# Reshaping a minibinder against a Bifidobacterium DUF4192 protein

The starting design is a helical minibinder of 87 residues, and the prediction finds no convincing way to seat it on its target. That target is a DUF4192 family protein from Bifidobacterium, possibly a single domain of it.

Target sequence: MTVDRTVRITGTEMKETINQFEQDRRSNGTRKAVRSLISEAFLIWMDALEQASAENDESCRVSVTRTECSLDRDTVIRITVGMDEMLSIRDAFLISAIVDEQRASREFLMDFAERPKQPSNAQRLEQLLSDAFRDPSARPDMKRCDQAINMLFDIIDIIPKPYQAQPFAVISYIMWWMGQEGAIAAAISALAIDDRCSLAAIVCSAVERHIGPAWISET

Starting design: DEEFIDPLIDFIEEELERVEEDDDDDDEFNEFAARILSKALDLLEKAKNSNGPDDKEHIRALFEFLFRIHFLFRFIDDDDFEFFIRV

In silico complex, binder last:
């Protein structure tokens, strides 16, 4: 039965979590506030990605319908608020989809979300992103990337429209990394909601100029 | 095509101004950020002023820097202030 996924998250529910996060930041500092907001949701997200990555045989061809979304309502709210409130949180979710956990552990990604300006975190992120342009052997795990995109579309389907820009921008980057033609449509969807979404603007421009990741250039 | 470059120049200029308006001279992150933003601006100006051939290697290097800059510098705001390198 696929009819139970029609209850949308309200703007009031979003604002309650946003307000709690902002209060936590003022009272306890950004690091603790980020951990309180997203650490459990990020583990659920990472487990879903690792499960998809582990299934590399014919059984992984079974379609996942929207009625089988693994994210509960509270998890959806926390991911959405995190991406909207702090780009380091959005980027931690993005990096988790495009590299495997051995290259970017969940512990590093949480620390990056909490402290993106720490020099070691910034340098580590720079190296991971540089590999997409310089290392043709760095390739997407297609099952992992598909799982991330599916979860992000499931989130978009139930959250209020103003919060959909960052999830669309993340989808656009993952599709660009995969070489998928839908990247530009996702980027345009993000820009239609927030014309200052620079990630989506950069993806859109790269696709129009035929600039892809290094692994595509080798094919 | 030029219409994508101009918004990117504006974005980089805004981020460079924000980094430079931080008066902490000892901030190693802001010095690193300013160098990277200035390099990106140089590459964007070169790409904007290219009149002839399609120089894909130059454009590709520009987009590599733009993606790196986007992820590094969208974190330079008030929300990350307590992790600032200045102390």
């Amino acid at each position: 039965m696929t009819v139970d996924r029609t209850v949308r998250i309200t703007g009031t529910e979003m604002k309650e979590t946003i307000n709690q996060f902002e209060q936590d930041r003022r009272s306890n500092g950004t690091r603790k506030a980020v951990r309180s907001l997203i650490s459990e949701a990020f583990l659920i997200w990472m487990d879903a990605l690792e499960q998809a990555s582990a299934e590399n045989d014919e059984s992984c061809r079974v379609s996942v319908t929207r009625t089988e979304c693994s994210l509960d309502r509270d998890t959806v709210i926390r991911i959405t608020v995190g991406m909207d409130e702090m780009l380091s949180i959005r980027d931690a979710f993005l990096i988790s989809a495009i590299v495997d956990e051995q290259r970017a552990s969940r512990e590093f990604l949480m620390d990056f979300a909490e402290r993106p300006k720490q020099p070691s975190n910034a340098q580590r992120l720079e190296q991971l992103l540089s590999d997409a342009f310089r290392d043709p052997s760095a390739r997407p795990d297609m099952k992992r990337c598909d799982q991330a995109i599916n979860m992000l579309f499931d989130i978009i389907d139930i959250i209020p429209k103003p919060y959909q820009a960052q999830p669309f921008a993340v989808i656009s980057y993952i599709m660009w990394w995969m070489g998928q033609e839908g990247a530009i449509a996702a980027a345009i969807s993000a820009l239609a909601i927030d014309d200052r979404c620079s990630l989506a603007a950069i993806v859109c421009s790269a696709v129009e100029r035929h600039i892809g990741p290094a692994w595509i250039s080798e094919t | 095509d030029e219409e994508f470059i101009d918004p990117l120049i504006d974005f980089i200029e805004e981020e460079l101004e924000r980094v430079e308006e931080d008066d902490d001279d000892d901030d190693e992150f802001n010095e690193f950020a300013a160098r990277i933003l200035s390099k990106a601006l140089d590459l964007l100006e070169k790409a904007k002023n290219s009149n002839g051939p399609d120089d894909k290697e130059h454009i590709r290097a520009l987009f590599e820097f733009l993606f790196r800059i986007h992820f590094l510098f969208r974190f330079i705001d008030d929300d990350d202030f307590e992790f600032f390198i200045r102390v």

All structures and binding outcomes here are computational estimates, and none has been measured. Each step makes substitutions in the template, the best design so far, and is compared with it.

## Step 1

What does L72W + D77Q do to the starting design? The variant is predicted to bind more weakly. It enlarges a leucine in the binder's third helix and removes a negative charge from a loop. Neither design docks reliably, so there are no contacts to explain the difference, and the template stays.

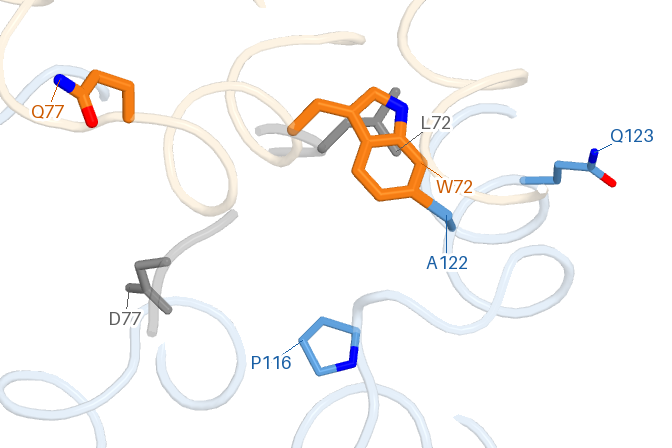
L72W + D77Q near target Pro116, Ala122 and Gln123, with old side chains gray, new ones orange and target residues blue. Each close-up shows one of several predicted models, with close polar atoms joined by dashes; the text goes by what most predictions agree on, which may be fewer bonds.

## Step 2

How does E64M + L66F + F75Y + E82D fare? Predicted binding is reduced. The third helix trades an acid for methionine and gains a ring and a hydroxyl, while a loop acid shortens. The binder still has no settled position, leaving the cause unclear, and the starting design is kept.

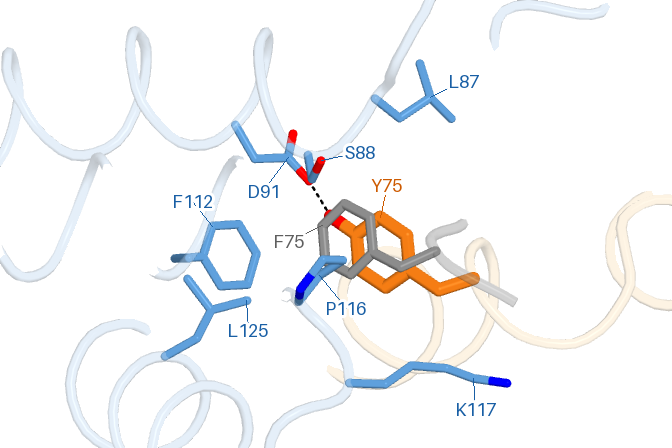
F75Y among target Leu87, Asp91, Phe112 and Pro116.

## Step 3

What happens with H70D + F75Y? Predicted binding is improved, and this variant becomes the template.

A well-defined pose appears, with the third helix lying against the target. Binder Asp70 forms a salt bridge with target Arg90, hydrogen-bonds to Ser198 and touches Leu199 and Ile202. Binder Tyr75 rests on target Pro116 and Lys117. A carboxylate complements arginine better than a mostly neutral histidine does, which may help anchor the helix, although neither substitution is tested alone.

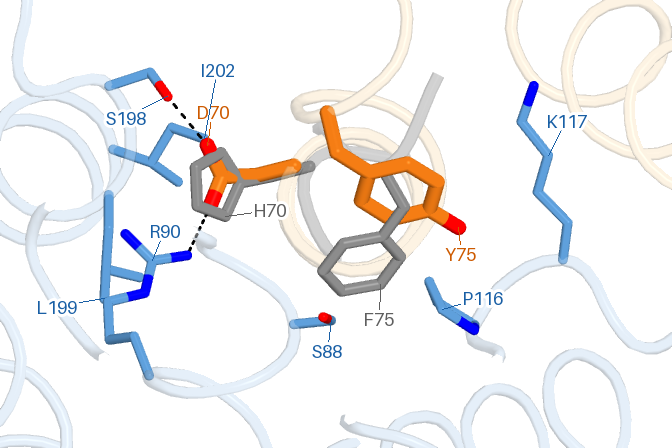
H70D + F75Y with target Arg90, Pro116, Lys117 and Ser198.

## Step 4

Where does E28M + F67L + L72I + F81I leave the design? It comes out far behind in the prediction and is dropped.

In the template, binder Phe67 sits in a hydrophobic pocket formed by target Phe133, Tyr173, Trp176, Leu199, Ile202 and Val203. Binder Glu28 touches target Pro119, Leu72 meets Ala122, Leu125 and Glu126, and Phe81 meets Ser198. The variant has no dependable pose. Leucine may underfill the pocket, but the other substitutions could also contribute.

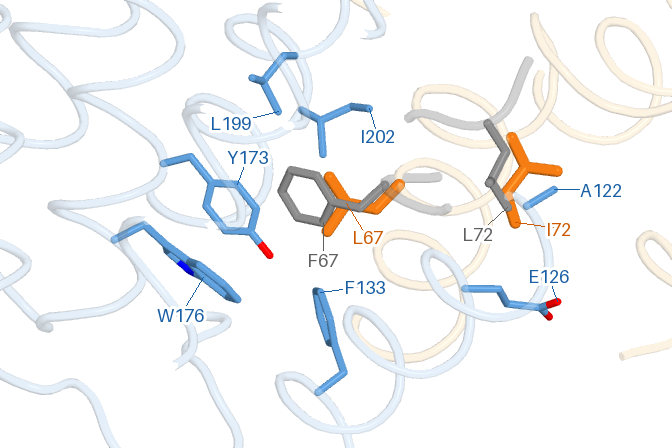
F67L + L72I with target Ala122, Phe133, Tyr173 and Trp176.

## Step 5

What is the effect of D70E + L72Y? Predicted binding is essentially unchanged, so the template stays.

Binder Glu70 keeps the salt bridge to target Arg90 and the hydrogen bond to Ser198, suggesting that either acid can serve. Binder Tyr72 retains target Ala122 but loses Leu125 and Glu126. The pose also shifts: binder Phe4 reaches target Ser205 and Glu208, and Glu14 pairs with Arg196, while binder Asp26, Glu28 and Phe29 lose contacts around target Lys117 and Pro119. Gains and losses may roughly cancel.

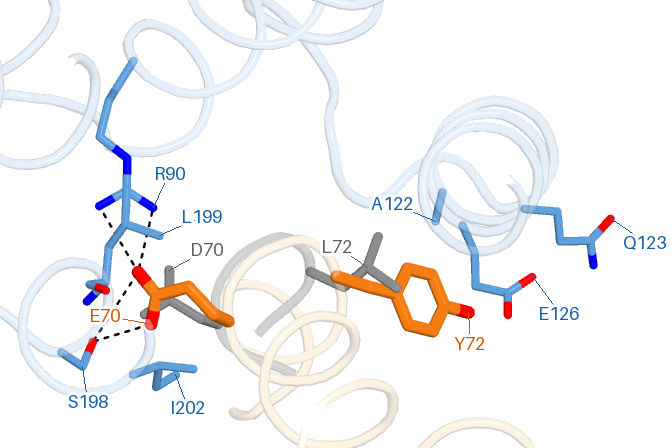
D70E + L72Y with target Arg90, Ala122, Glu126 and Ser198.

## Step 6

How does the design respond to F29W + R74Q? Predicted binding is weaker, and neither substitution is kept.

Binder Phe29, in the second helix, lies against target Lys117 and Ala122. Binder Arg74 touches target Leu87 and hydrogen-bonds to Ser198, though it sits near the like-charged Arg90. Glutamine should relieve that repulsion, yet the pose becomes uncertain. Losing arginine's reach, or fitting a bulkier ring at 29, may outweigh the relief.

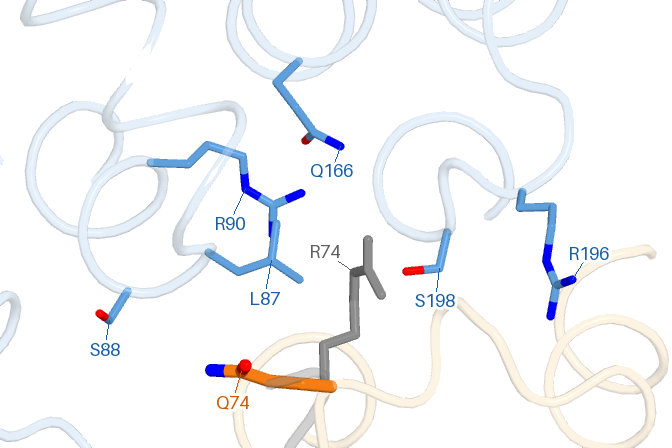
R74Q near target Leu87, Arg90 and Ser198.

## Step 7

What follows from F29Q + L66I? The variant is predicted to bind much more weakly and is set aside.

It no longer docks reliably. Glutamine replaces the binder ring that covers target Lys117 and Ala122 with a polar amide. At binder position 66, where leucine meets target Ile202, isoleucine branches closer to the backbone and suits a helix less well. Either change could loosen the packing.

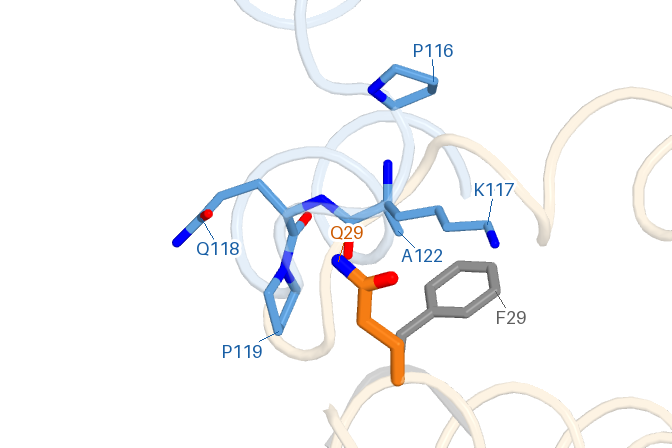
F29Q laid onto the template's pose, near target Lys117, Pro119 and Ala122.

## Step 8

What does the prediction make of R60H + F63L? The pair is computed to be strongly unfavorable, and the template stands.

Binder Arg60 lies along target Phe133 and Ile211 and hydrogen-bonds to the backbone of Phe133 and Gly212. One helical turn away, binder Phe63 spans target Phe133, Ile202, Ser205, Ala206, Arg209 and Ile211. Both replacements are smaller, and the loss of a defined pose may reflect poorer coverage of this largely nonpolar patch.

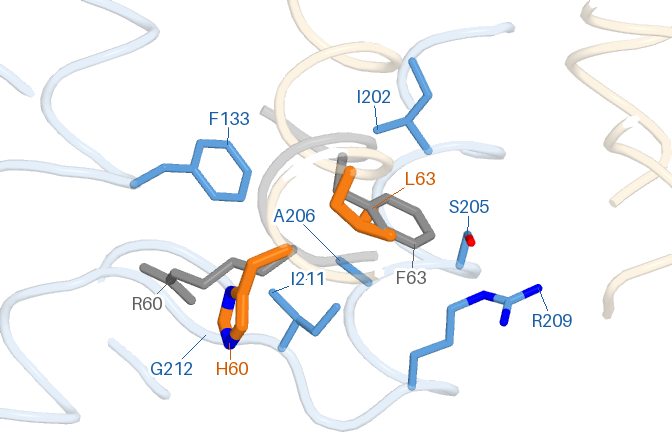
R60H + F63L with target Phe133, Ile202, Ile211 and Gly212.

## Step 9

How does F32D + E64I + F71Y + D79Q compare? Predicted binding is sharply reduced, so all of these substitutions are discarded.

No clear pose survives, and there are several plausible causes. Binder Phe32 touches target Ala122, Gln123 and Glu126, so aspartate there would face another acid. Isoleucine cannot reproduce binder Glu64's salt bridge to target Arg134 or its hydrogen bond to Ser130. Binder Phe71 nestles among target Asp91, Leu94, Leu125, Leu129, Tyr173 and Leu199, where an added hydroxyl may not fit. Binder Asp79 has no lasting contact to lose.

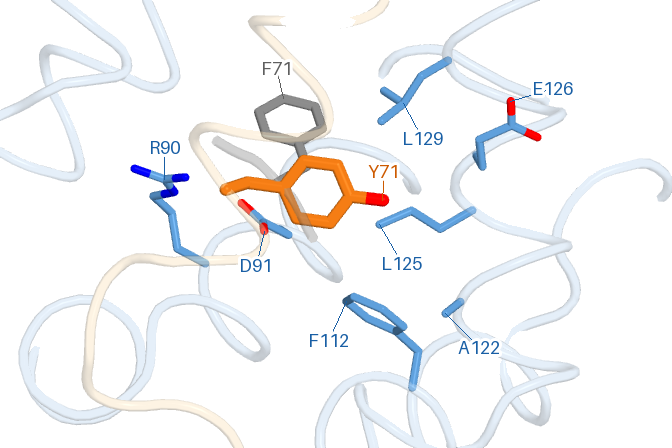
F71Y overlaid on the template's pose, near target Asp91, Leu125 and Leu129.

## Step 10

What comes of R60Q + L72F? The design falls behind in the prediction and is not carried forward.

Its placement is uncertain. Glutamine offers less surface than binder Arg60 for covering target Phe133 and Ile211, and less reach toward the backbone of Gly212. Phenylalanine at binder position 72 may also fit less neatly than leucine against target Ala122, Leu125 and Glu126.

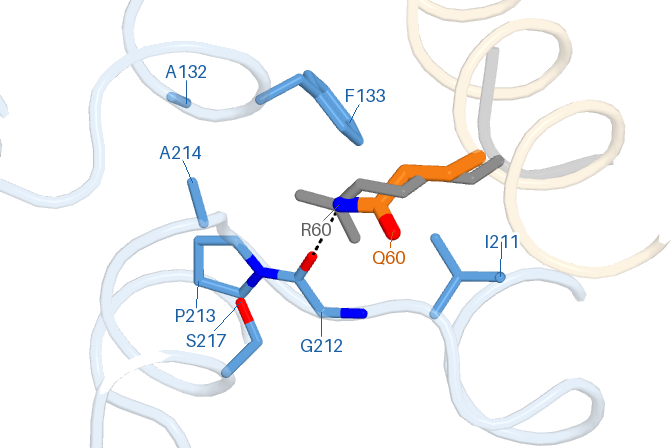
R60Q near target Phe133, Ile211 and Gly212.

## Step 11

How does L72Y + D79T turn out? It is predicted to bind more weakly, leaving the template in place.

Binder Leu72's packing on target Ala122, Leu125 and Glu126 gives way to an unresolved pose. Tyr72 is tolerated alongside Glu70 in step 5, however, and binder loop residue Asp79 makes no regular target contact. The outcome may depend on the accompanying substitution, in a way the contacts do not explain.

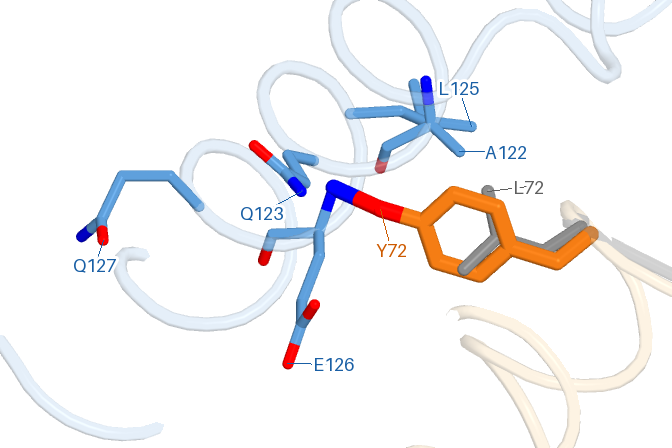
L72Y near target Ala122, Leu125 and Glu126.

## Step 12

What does F63E + F71W do? Predicted binding is much weaker, and the template is retained.

The variant cannot be placed with confidence. Glutamate at binder position 63 brings a charge to the patch around target Phe133, Ile202 and Ile211, a cost that nearby Arg209 may not repay. Tryptophan at 71 may crowd the pocket lined by target Leu94, Leu129 and Tyr173.

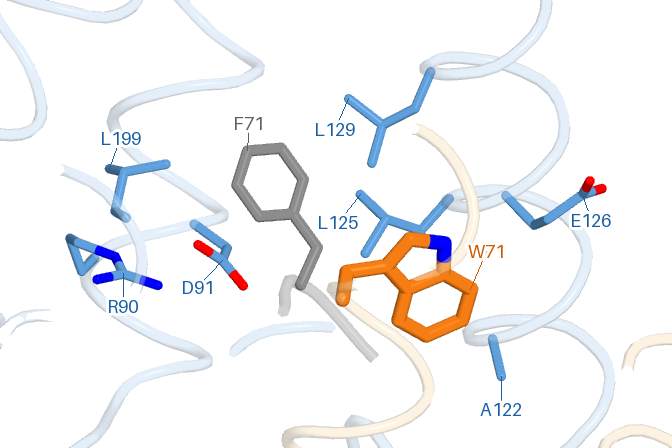
F71W among target Asp91, Leu125, Leu129 and Leu199.

## Step 13

What is the result of E28V + L72V? These substitutions are computed to be unfavorable and are left behind.

In the template, binder Glu28 touches target Pro119, and Leu72 reaches Ala122, Leu125 and Glu126. The variant lacks a reliable pose. Valine is shorter than either residue and less comfortable in a helix, so both reach and helix stability may suffer.

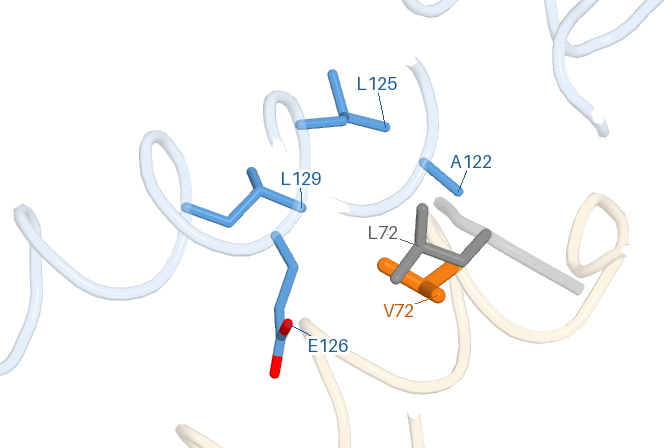
L72V near target Ala122, Leu125 and Glu126.

## Step 14

How does F32L + N51G + R68K + D79N perform? It is predicted to bind much more tightly and becomes the new template.

Binder Lys68 preserves arginine's salt bridge to target Glu126 and hydrogen bond to Ser130, and adds packing against Leu129 and Ser130, though it remains near the like-charged Arg134. Binder Leu32 keeps target Ala122 and Gln123 but releases Glu126, which now pairs with binder Arg35 and touches Ile36. Binder Asp26 loses its salt bridge to target Lys117.

Smaller side chains may let the second and third helices settle around target Glu126. The binder's loop positions 51 and 79 have no steady contacts before or after but could act indirectly, so the credit belongs to the whole set.

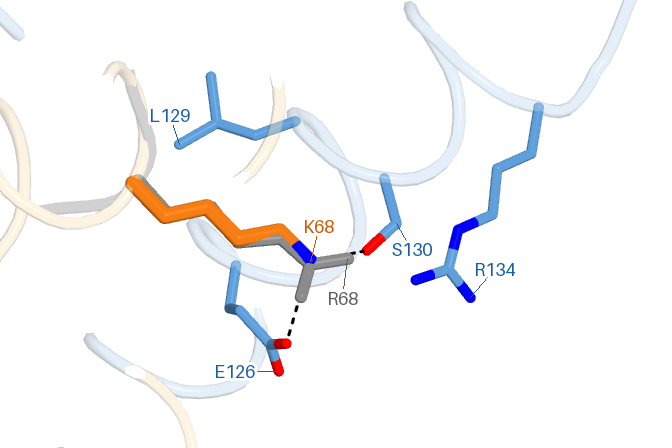
R68K with target Glu126, Leu129, Ser130 and Arg134.

## Step 15

What happens with D26T + R60E + F71W + F81L? Predicted binding is greatly reduced, and the step 14 template holds.

The pose is no longer dependable. Glutamate cannot donate the hydrogen bonds that binder Arg60 makes to the target backbone at Phe133 and Gly212, and arginine's bond to Ser217 goes too. Tryptophan at binder position 71 may again be too bulky beside target Leu94 and Tyr173. Binder Asp26 has no persistent contact and Phe81 only grazes target Arg196, making them less likely causes.

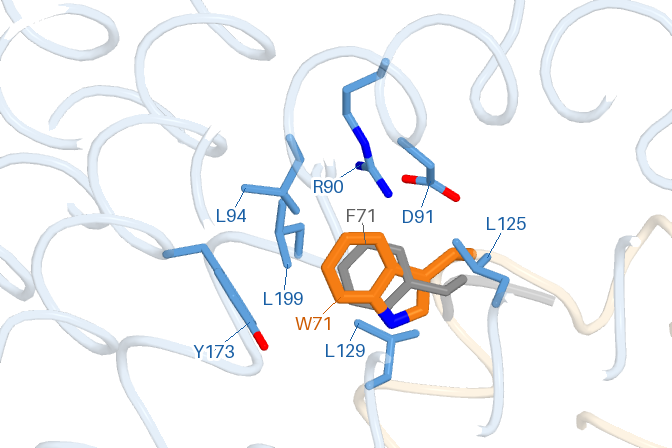
F71W with target Leu94, Leu129, Tyr173 and Leu199.

## Step 16

Where does R60W + F71M take the design? It comes out ahead in the prediction and replaces the template.

Binder Trp60 still covers target Phe133 and Ile211 and hydrogen-bonds to the Gly212 backbone, while giving up the bonds to Phe133 and Ser217. Binder Met71 keeps target Asp91, Leu94, Leu129 and Tyr173 but leaves Leu199. A broad ring at 60 and a flexible chain at 71 may fit their sites better, though their effects cannot be separated.

Elsewhere, binder Phe4 gains target Arg209 and Glu64 packs against Ser130. Binder Ile59 loses target Ile211, and Asp70 loses Ile202 while nearing the like-charged Asp91.

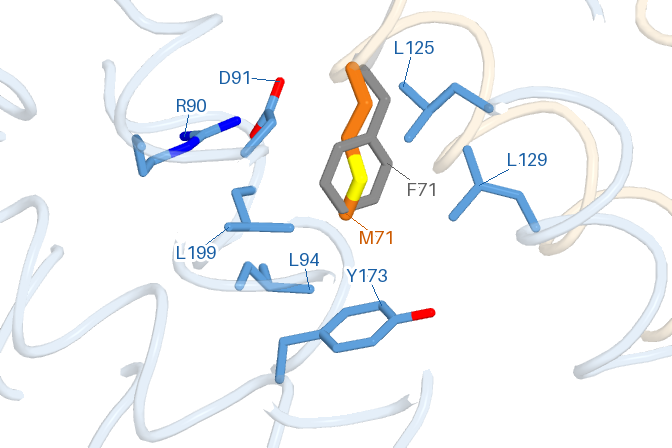
F71M with target Asp91, Leu94, Leu129 and Tyr173.

## The resulting design

The best design overall comes from step 16 and carries F32L + N51G + R60W + R68K + H70D + F71M + F75Y + D79N. It has a confidently modelled interface and is predicted to bind far more tightly than the start.

Final design: DEEFIDPLIDFIEEELERVEEDDDDDDEFNELAARILSKALDLLEKAKNSGGPDDKEHIWALFEFLFKIDMLFRYIDDNDFEFFIRV

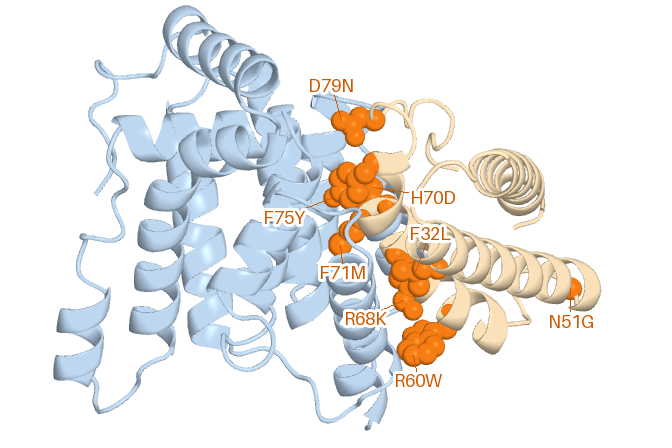
The final complex, with the target pale blue, the binder pale orange and side chains that differ from the start as orange spheres.

## What this target wants from a binder

The predictions favor a hydrophobic face on the binder's third helix, with Phe63 over target Phe133 and Ile202 and Phe67 in the pocket by Tyr173 and Trp176. Position 60 appears to suit a large hydrogen-bond donor, tryptophan or arginine, covering target Ile211 and reaching the Gly212 backbone. Position 71 accommodates methionine or phenylalanine, and leucine serves at 66 and 72.

Around this core, the favored designs match the target's charges: binder Glu64 with Arg134, Lys68 with Glu126, an acid at 70 with Arg90, and Glu82 with Arg196. Binder Tyr75 ends up against target Phe112 and Pro116, hydrogen-bonded to Asp91. From the second helix, Phe29, Leu32 and Ile36 cover the target between Lys117 and Glu126.

The predictions discourage smaller or acidic replacements at binder positions 60 and 63, a smaller residue at 67, larger rings at 71, and polar residues at 29 or 32. Every substitution is tested in combination, so these position-by-position preferences remain inferences.